Side-chain choices for a nanobody against a DUF4325 protein

A surface rich in lysine, aspartate and glutamate poses a chemical problem: its charged groups are already well served by water, and a binder that covers them must replace those interactions while finding enough nonpolar surface to bury. The target here, a DUF4325 domain-containing protein from Pseudomonadota, presented such a site across its helices and strands.

Target sequence: MSNKVICIAKNYSDTPAGRYYSDGSFSGERFREEFLYPALKDNEHVEINLDGTLGLGSSFLEEAFGGLIREKGMCLDDIKMKLEIISQRAVYKNRIWEYLEEAQLEKDR

Starting nanobody (VHH): QLQLVESGGGLVQAGGSMRLSCAASRNIDDYVVGWHRQAPGKQRELVAKIYLDYTYYADSVKGRFTISRDNTKNTVYLQMNSLKVEDTAVYYCAAFPSKSYLIYWGQGTQVTVSS

Every structure and binding outcome below was computed rather than measured. Residues are numbered sequentially along each chain, not by an antibody scheme.

In the starting model, K49 in the binder's CDR2 formed a salt bridge with target E84 and hydrogen bonds to H45 and the backbone of K80, M81 and L83. Binder Y51 met target D77, and binder Y56 lay against target E44 and H45. CDR3 covered target K80, W97 and E98. Each mutant was made from, and compared with, the best design so far, called the baseline.

1. Mutating I to R at position 103, in CDR3, was predicted to be advantageous. The isoleucine had made no lasting contact, whereas arginine formed a salt bridge with target E84. Its length and positive charge probably let it use a carboxylate that isoleucine could not. This mutant became the baseline.

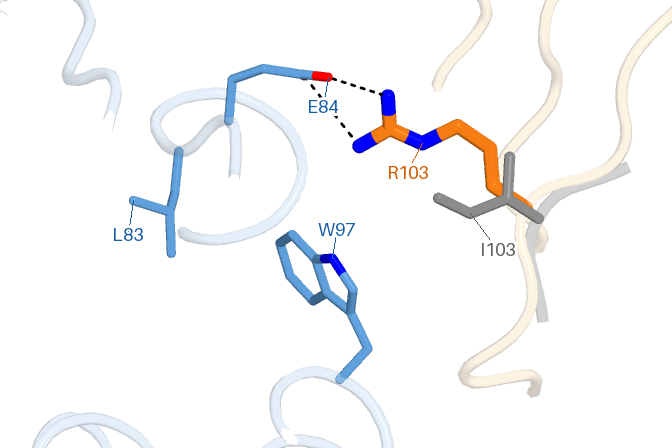
I to R at position 103, with the old side chain in gray, the new one in orange, and target L83, E84 and W97 in blue. Here and below, any dashes link polar atoms that lie close in one sampled model; the discussion ignores those that don't recur across predictions.

2. Y to S at position 101, in CDR3, was predicted to be tolerated, with binding about unchanged. Serine kept the tyrosine's contacts with target W97, E98 and E101 and added hydrogen bonds to E101, while binder K49 gained packing against target H45. The new bonds may have offset the smaller surface. The baseline kept its tyrosine.

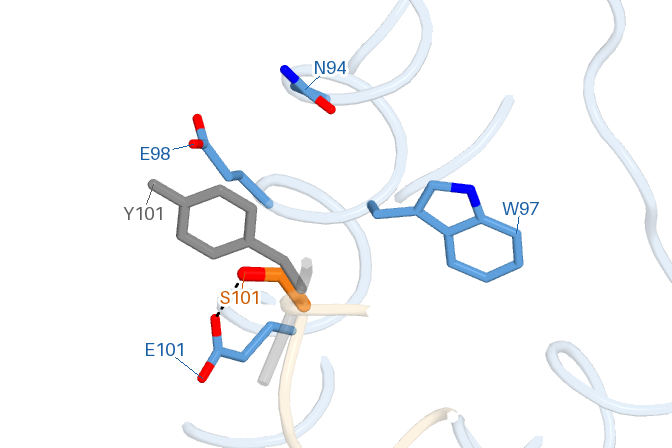
Y to S at position 101, beside target N94, W97, E98 and E101.

3. With F to Q at position 96, in CDR3, predicted binding was far weaker. The phenyl ring had rested against target K80 and W97, and the mutant could not be placed reliably. A polar amide is probably a poor partner for an indole ring and the hydrocarbon stem of a lysine. F96 was retained.

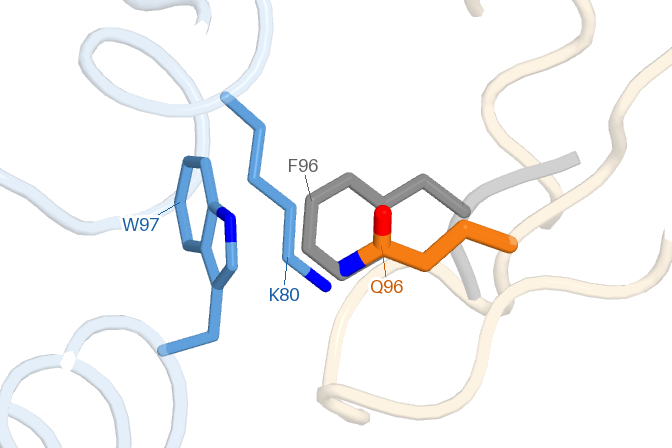
F to Q at position 96, with target K80 and W97.

4. S to Y at position 100, in CDR3, underperformed badly in silico and was dropped. The serine's backbone had hydrogen-bonded to target K80, but no dependable complex emerged with tyrosine. Even a backbone bond depends on loop shape, which a bulky ring may have disturbed.

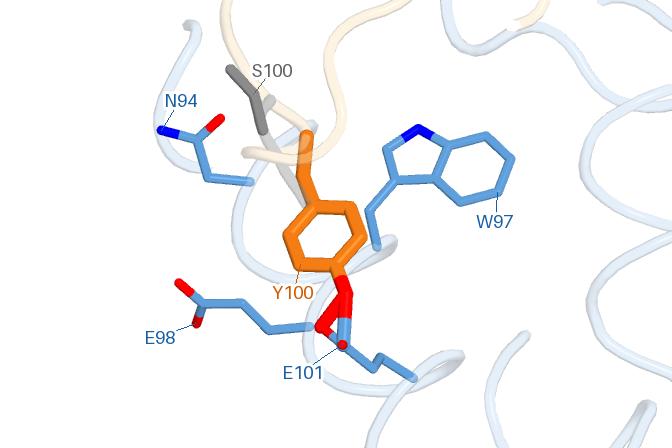
S to Y at position 100, with the baseline laid onto the mutant's pose near target N94, W97, E98 and E101.

5. Y to D at position 101 was predicted to be severely damaging. Tyrosine had lain against target W97, E98 and E101, whereas the aspartate mutant's placement was uncertain. Since serine had been tolerated, repulsion from the glutamates is a likelier cause than loss of the ring. The baseline stood.

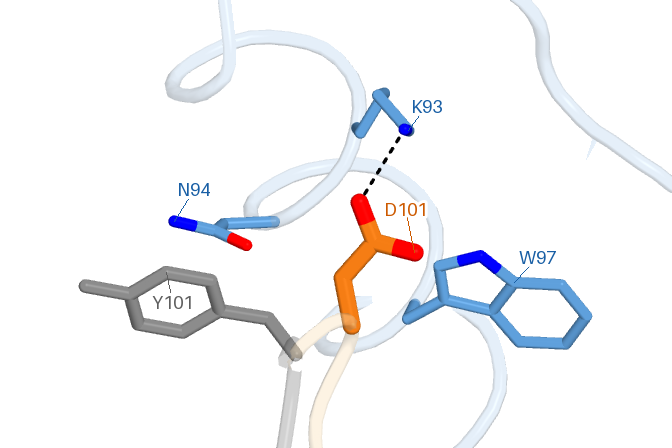
Y to D at position 101, overlaid in the mutant's pose near target K93, N94 and W97.

6. Changing Y to W at position 54, in CDR2, was predicted to stabilize the complex. Tyrosine had only grazed target M81, while tryptophan packed against both M81 and D78. Binder K49 also gained packing with target H45 and E84. The larger indole plausibly closed a gap over the methionine, whose flexible, sulfur-containing side chain suits aromatic partners. The mutation was carried forward.

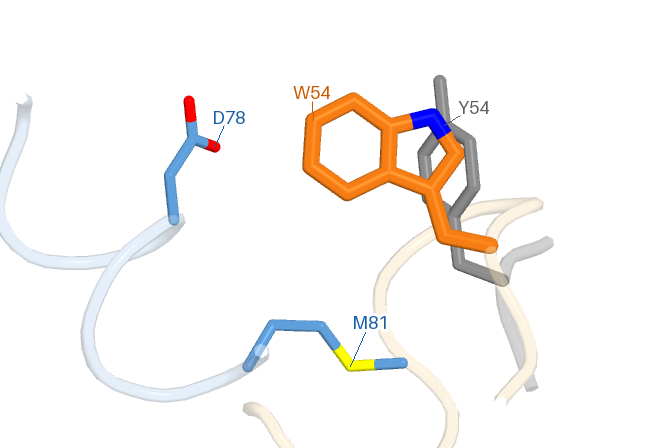
Y to W at position 54, with target D78 and M81.

7. The mutant with W to R at position 54 was predicted to bind far worse. Arginine touched target D77 and M81 and formed a salt bridge with D78, but the binder shifted. Although its Y51 and L52 gained contacts, its V32 left target M81 and its K49 lost hydrogen bonds to the backbone of target K80 and L83. The new charge pair apparently could not repay those losses, and W54 stayed.

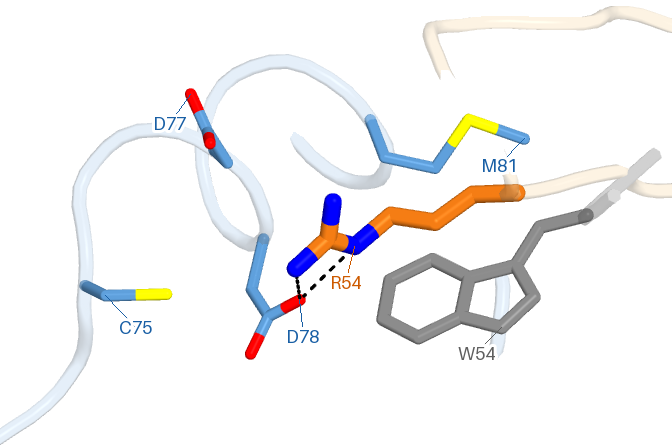
W to R at position 54, among target C75, D77, D78 and M81.

8. F to T at position 96 was predicted to destabilize the complex greatly and was not kept. No trustworthy arrangement replaced the ring's packing against target K80 and W97. Threonine is short and branched, and probably could not span the same space.

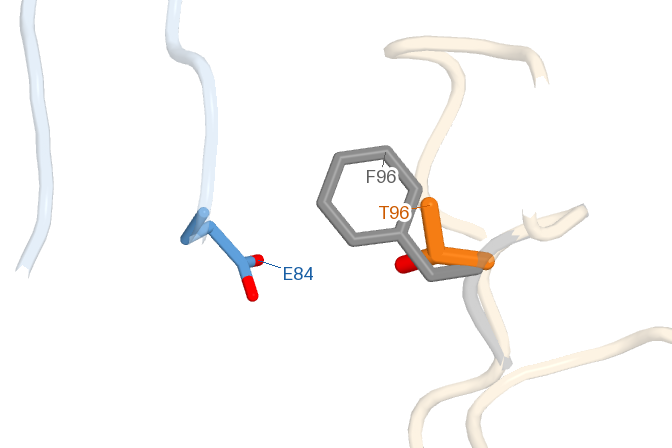
F to T at position 96, overlaid in the mutant's pose near target E84.

9. Combining F to R at position 96 with S to A at position 98 made predicted binding far weaker. In the baseline, F96 had packed against target K80 and W97, while its CDR3 neighbor S98 had only brushed target D77 and K80. The mutant had no well-defined binding mode, and the effects of its mutations could not be separated. Neither was kept.

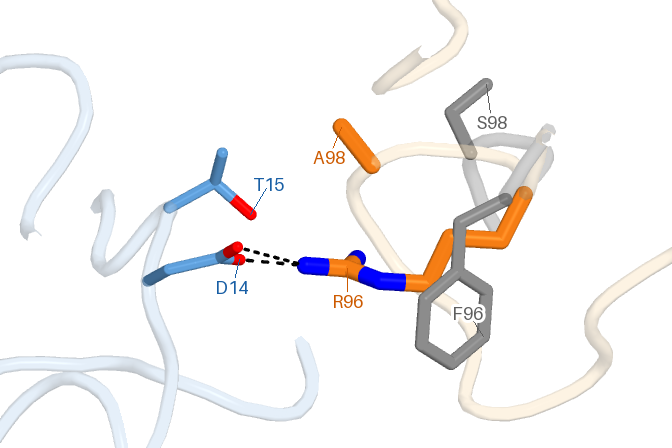
F to R at position 96 and S to A at position 98, overlaid in the mutant's pose near target D14 and T15.

10. Y to E at position 56, in CDR2, was predicted to be highly damaging. The ring had covered target E44 and H45, and the glutamate mutant could not be positioned with confidence. Lost packing and a negative charge beside E44 may both have contributed. The baseline was unchanged.

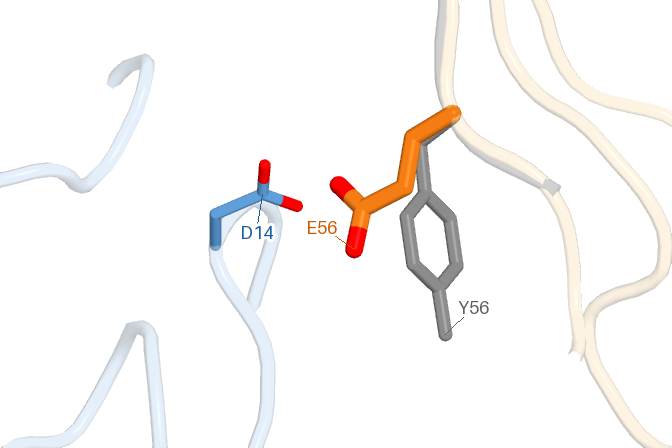
Y to E at position 56, overlaid in the mutant's pose near target D14.

11. Y to R at position 51, together with Y to S at position 101, outperformed the baseline in silico. R51 kept the tyrosine's packing against target D77 and M81 and replaced its hydrogen bond to D77 with a salt bridge. S101 stayed against target W97, E98 and E101 and added a hydrogen bond to E101. Elsewhere, binder S98 gained a hydrogen bond to target D77, and binder K49 lost its packing against target H45. The serine mutation alone had been neutral on an earlier baseline, which points to arginine as the main contributor, although arginine was not tested alone. Both mutations entered the baseline.

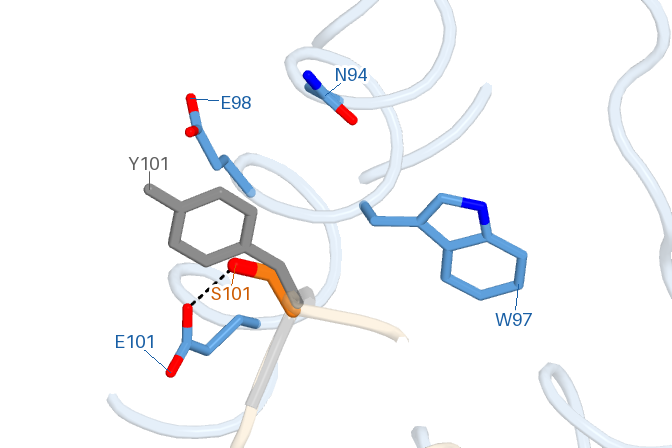
Y to S at position 101, with target N94, W97, E98 and E101.

12. With F to R at position 96 on its own, the nanobody was predicted to bind far worse. It adopted a different pose, in which arginine paired with target D14 instead of packing against K80 and W97. That salt bridge was apparently a poor substitute for the original fit, and the mutant was set aside.

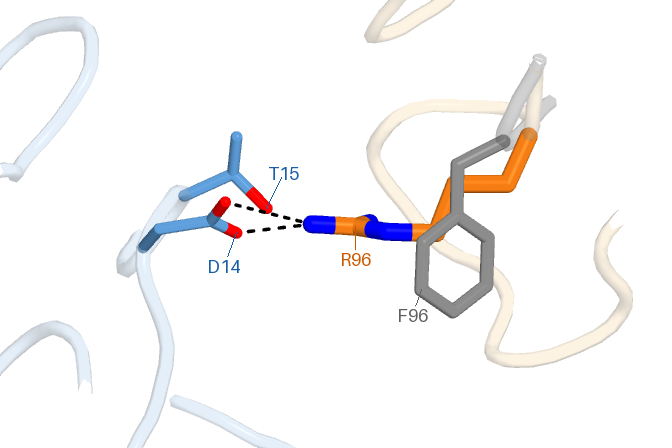
F to R at position 96, overlaid in the mutant's pose near target D14 and T15.

13. F to I at position 96 underperformed by a wide margin in silico. Isoleucine still touched target K80 but no longer reached W97. Binder L46 and K49 lost packing against target H45 and E84, respectively, and binder K62 lost its salt bridge to target E44. Alongside the other replacements, this suggests that the position needed a ring's reach and flat shape as well as hydrophobicity. F96 remained.

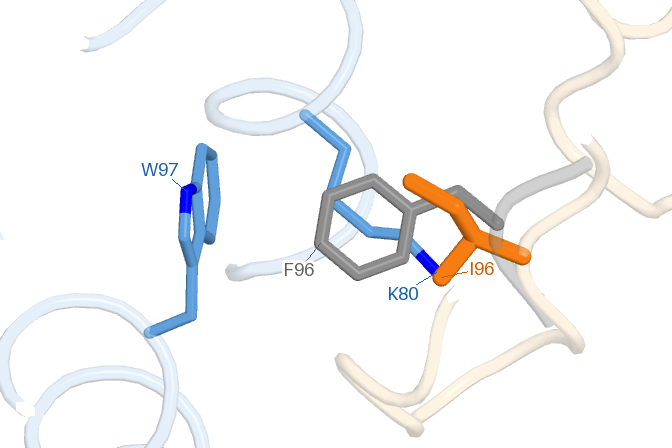
F to I at position 96, beside target K80 and W97.

14. Predicted binding was much weaker after S to K at position 100, so serine stayed. Its backbone had bonded to target K80, whereas the lysine mutant yielded no reliable geometry. Repulsion from K80 is possible, but uncharged tyrosine had also fared poorly, so limited room or altered loop shape would better explain both results.

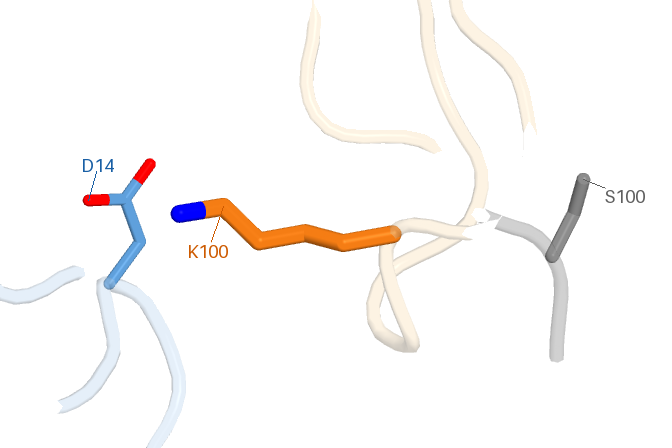
S to K at position 100, overlaid in the mutant's pose near target D14.

15. S to L at position 98 was predicted to destabilize the complex severely. Leucine touched target D77 but gave up the serine's hydrogen bond to it. Binder S101 gained a backbone hydrogen bond to target E101, yet binder R51, L46 and K49 lost packing against target D77, H45 and E84, respectively. A bulky nonpolar group probably crowded the carboxylate without satisfying it. The baseline kept S98.

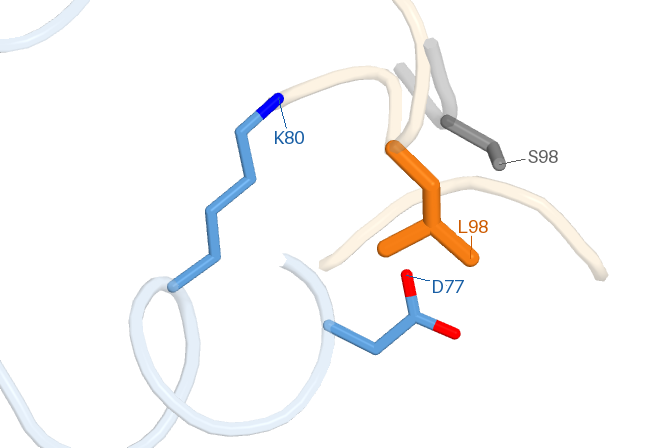
S to L at position 98, with target D77 and K80.

16. The mutant carrying S to R at position 101 was predicted to bind much worse and was discarded. Serine had fitted against target W97, E98 and E101, hydrogen-bonding to the last, while arginine left the binding mode unresolved. Its charge should have complemented the glutamates, so its long side chain may have been hard to accommodate where serine or a flat tyrosine ring had fitted.

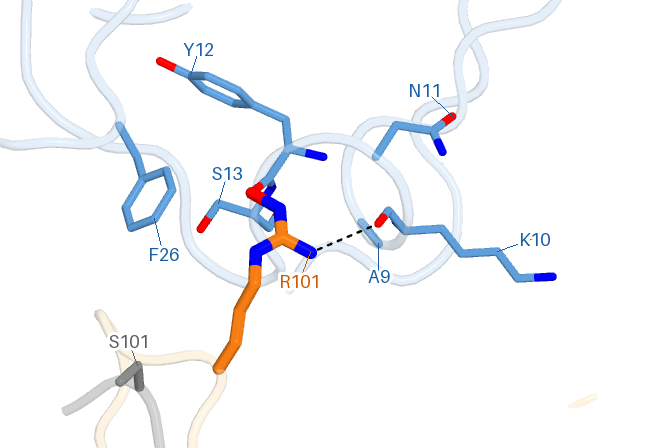
S to R at position 101, overlaid in the mutant's pose near target A9 through S13 and F26.

17. K to Q at position 99, in CDR3, was predicted to be very damaging and was not adopted. Lysine had made only glancing contact with target K80 and E101, yet the mutant gave no convincing complex. The contacts do not explain this result, although longer-range attraction to the acidic surface may have mattered.

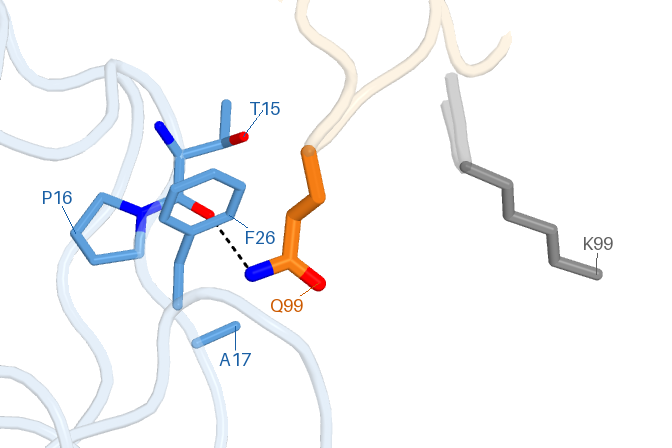
K to Q at position 99, overlaid in the mutant's pose near target T15, P16, A17 and F26.

The best design overall was mutant 11, which was predicted to bind far better than the starting nanobody and had a confidently modelled interface. It carried Y to R at position 51, Y to W at position 54, Y to S at position 101 and I to R at position 103.

Final sequence: QLQLVESGGGLVQAGGSMRLSCAASRNIDDYVVGWHRQAPGKQRELVAKIRLDWTYYADSVKGRFTISRDNTKNTVYLQMNSLKVEDTAVYYCAAFPSKSSLRYWGQGTQVTVSS

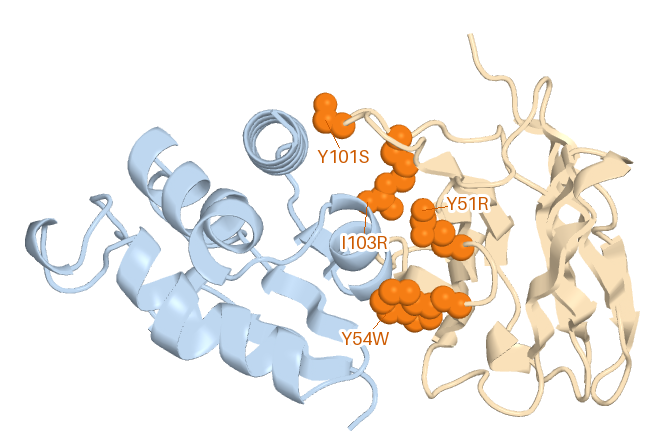
The final complex, with the target in pale blue, the binder in pale orange, and side chains that differ from the start as orange spheres.

Against this target, the predictions favor aromatic packing combined with well-placed positive charges. The preferred binder rings are F96 against target K80 and W97, W54 against target D78, M81 and K82, and Y56 against target E44 and H45. Binder R51 pairs with target D77, binder K49 and R103 with target E84, and framework K62 with target E44. K49, which was never varied, also bonds to the target's backbone. In CDR3, the models favor small serines at positions 98 and 100, lysine at 99, and serine or tyrosine at 101.

The predictions disfavor nonaromatic replacements at position 96, bulk at 98 or 100, glutamine at 99, and acidic residues at 56 or 101. They also disfavor arginine at 54 or 101, despite the carboxylates nearby: a complementary charge appears to help only where the surrounding fit is preserved.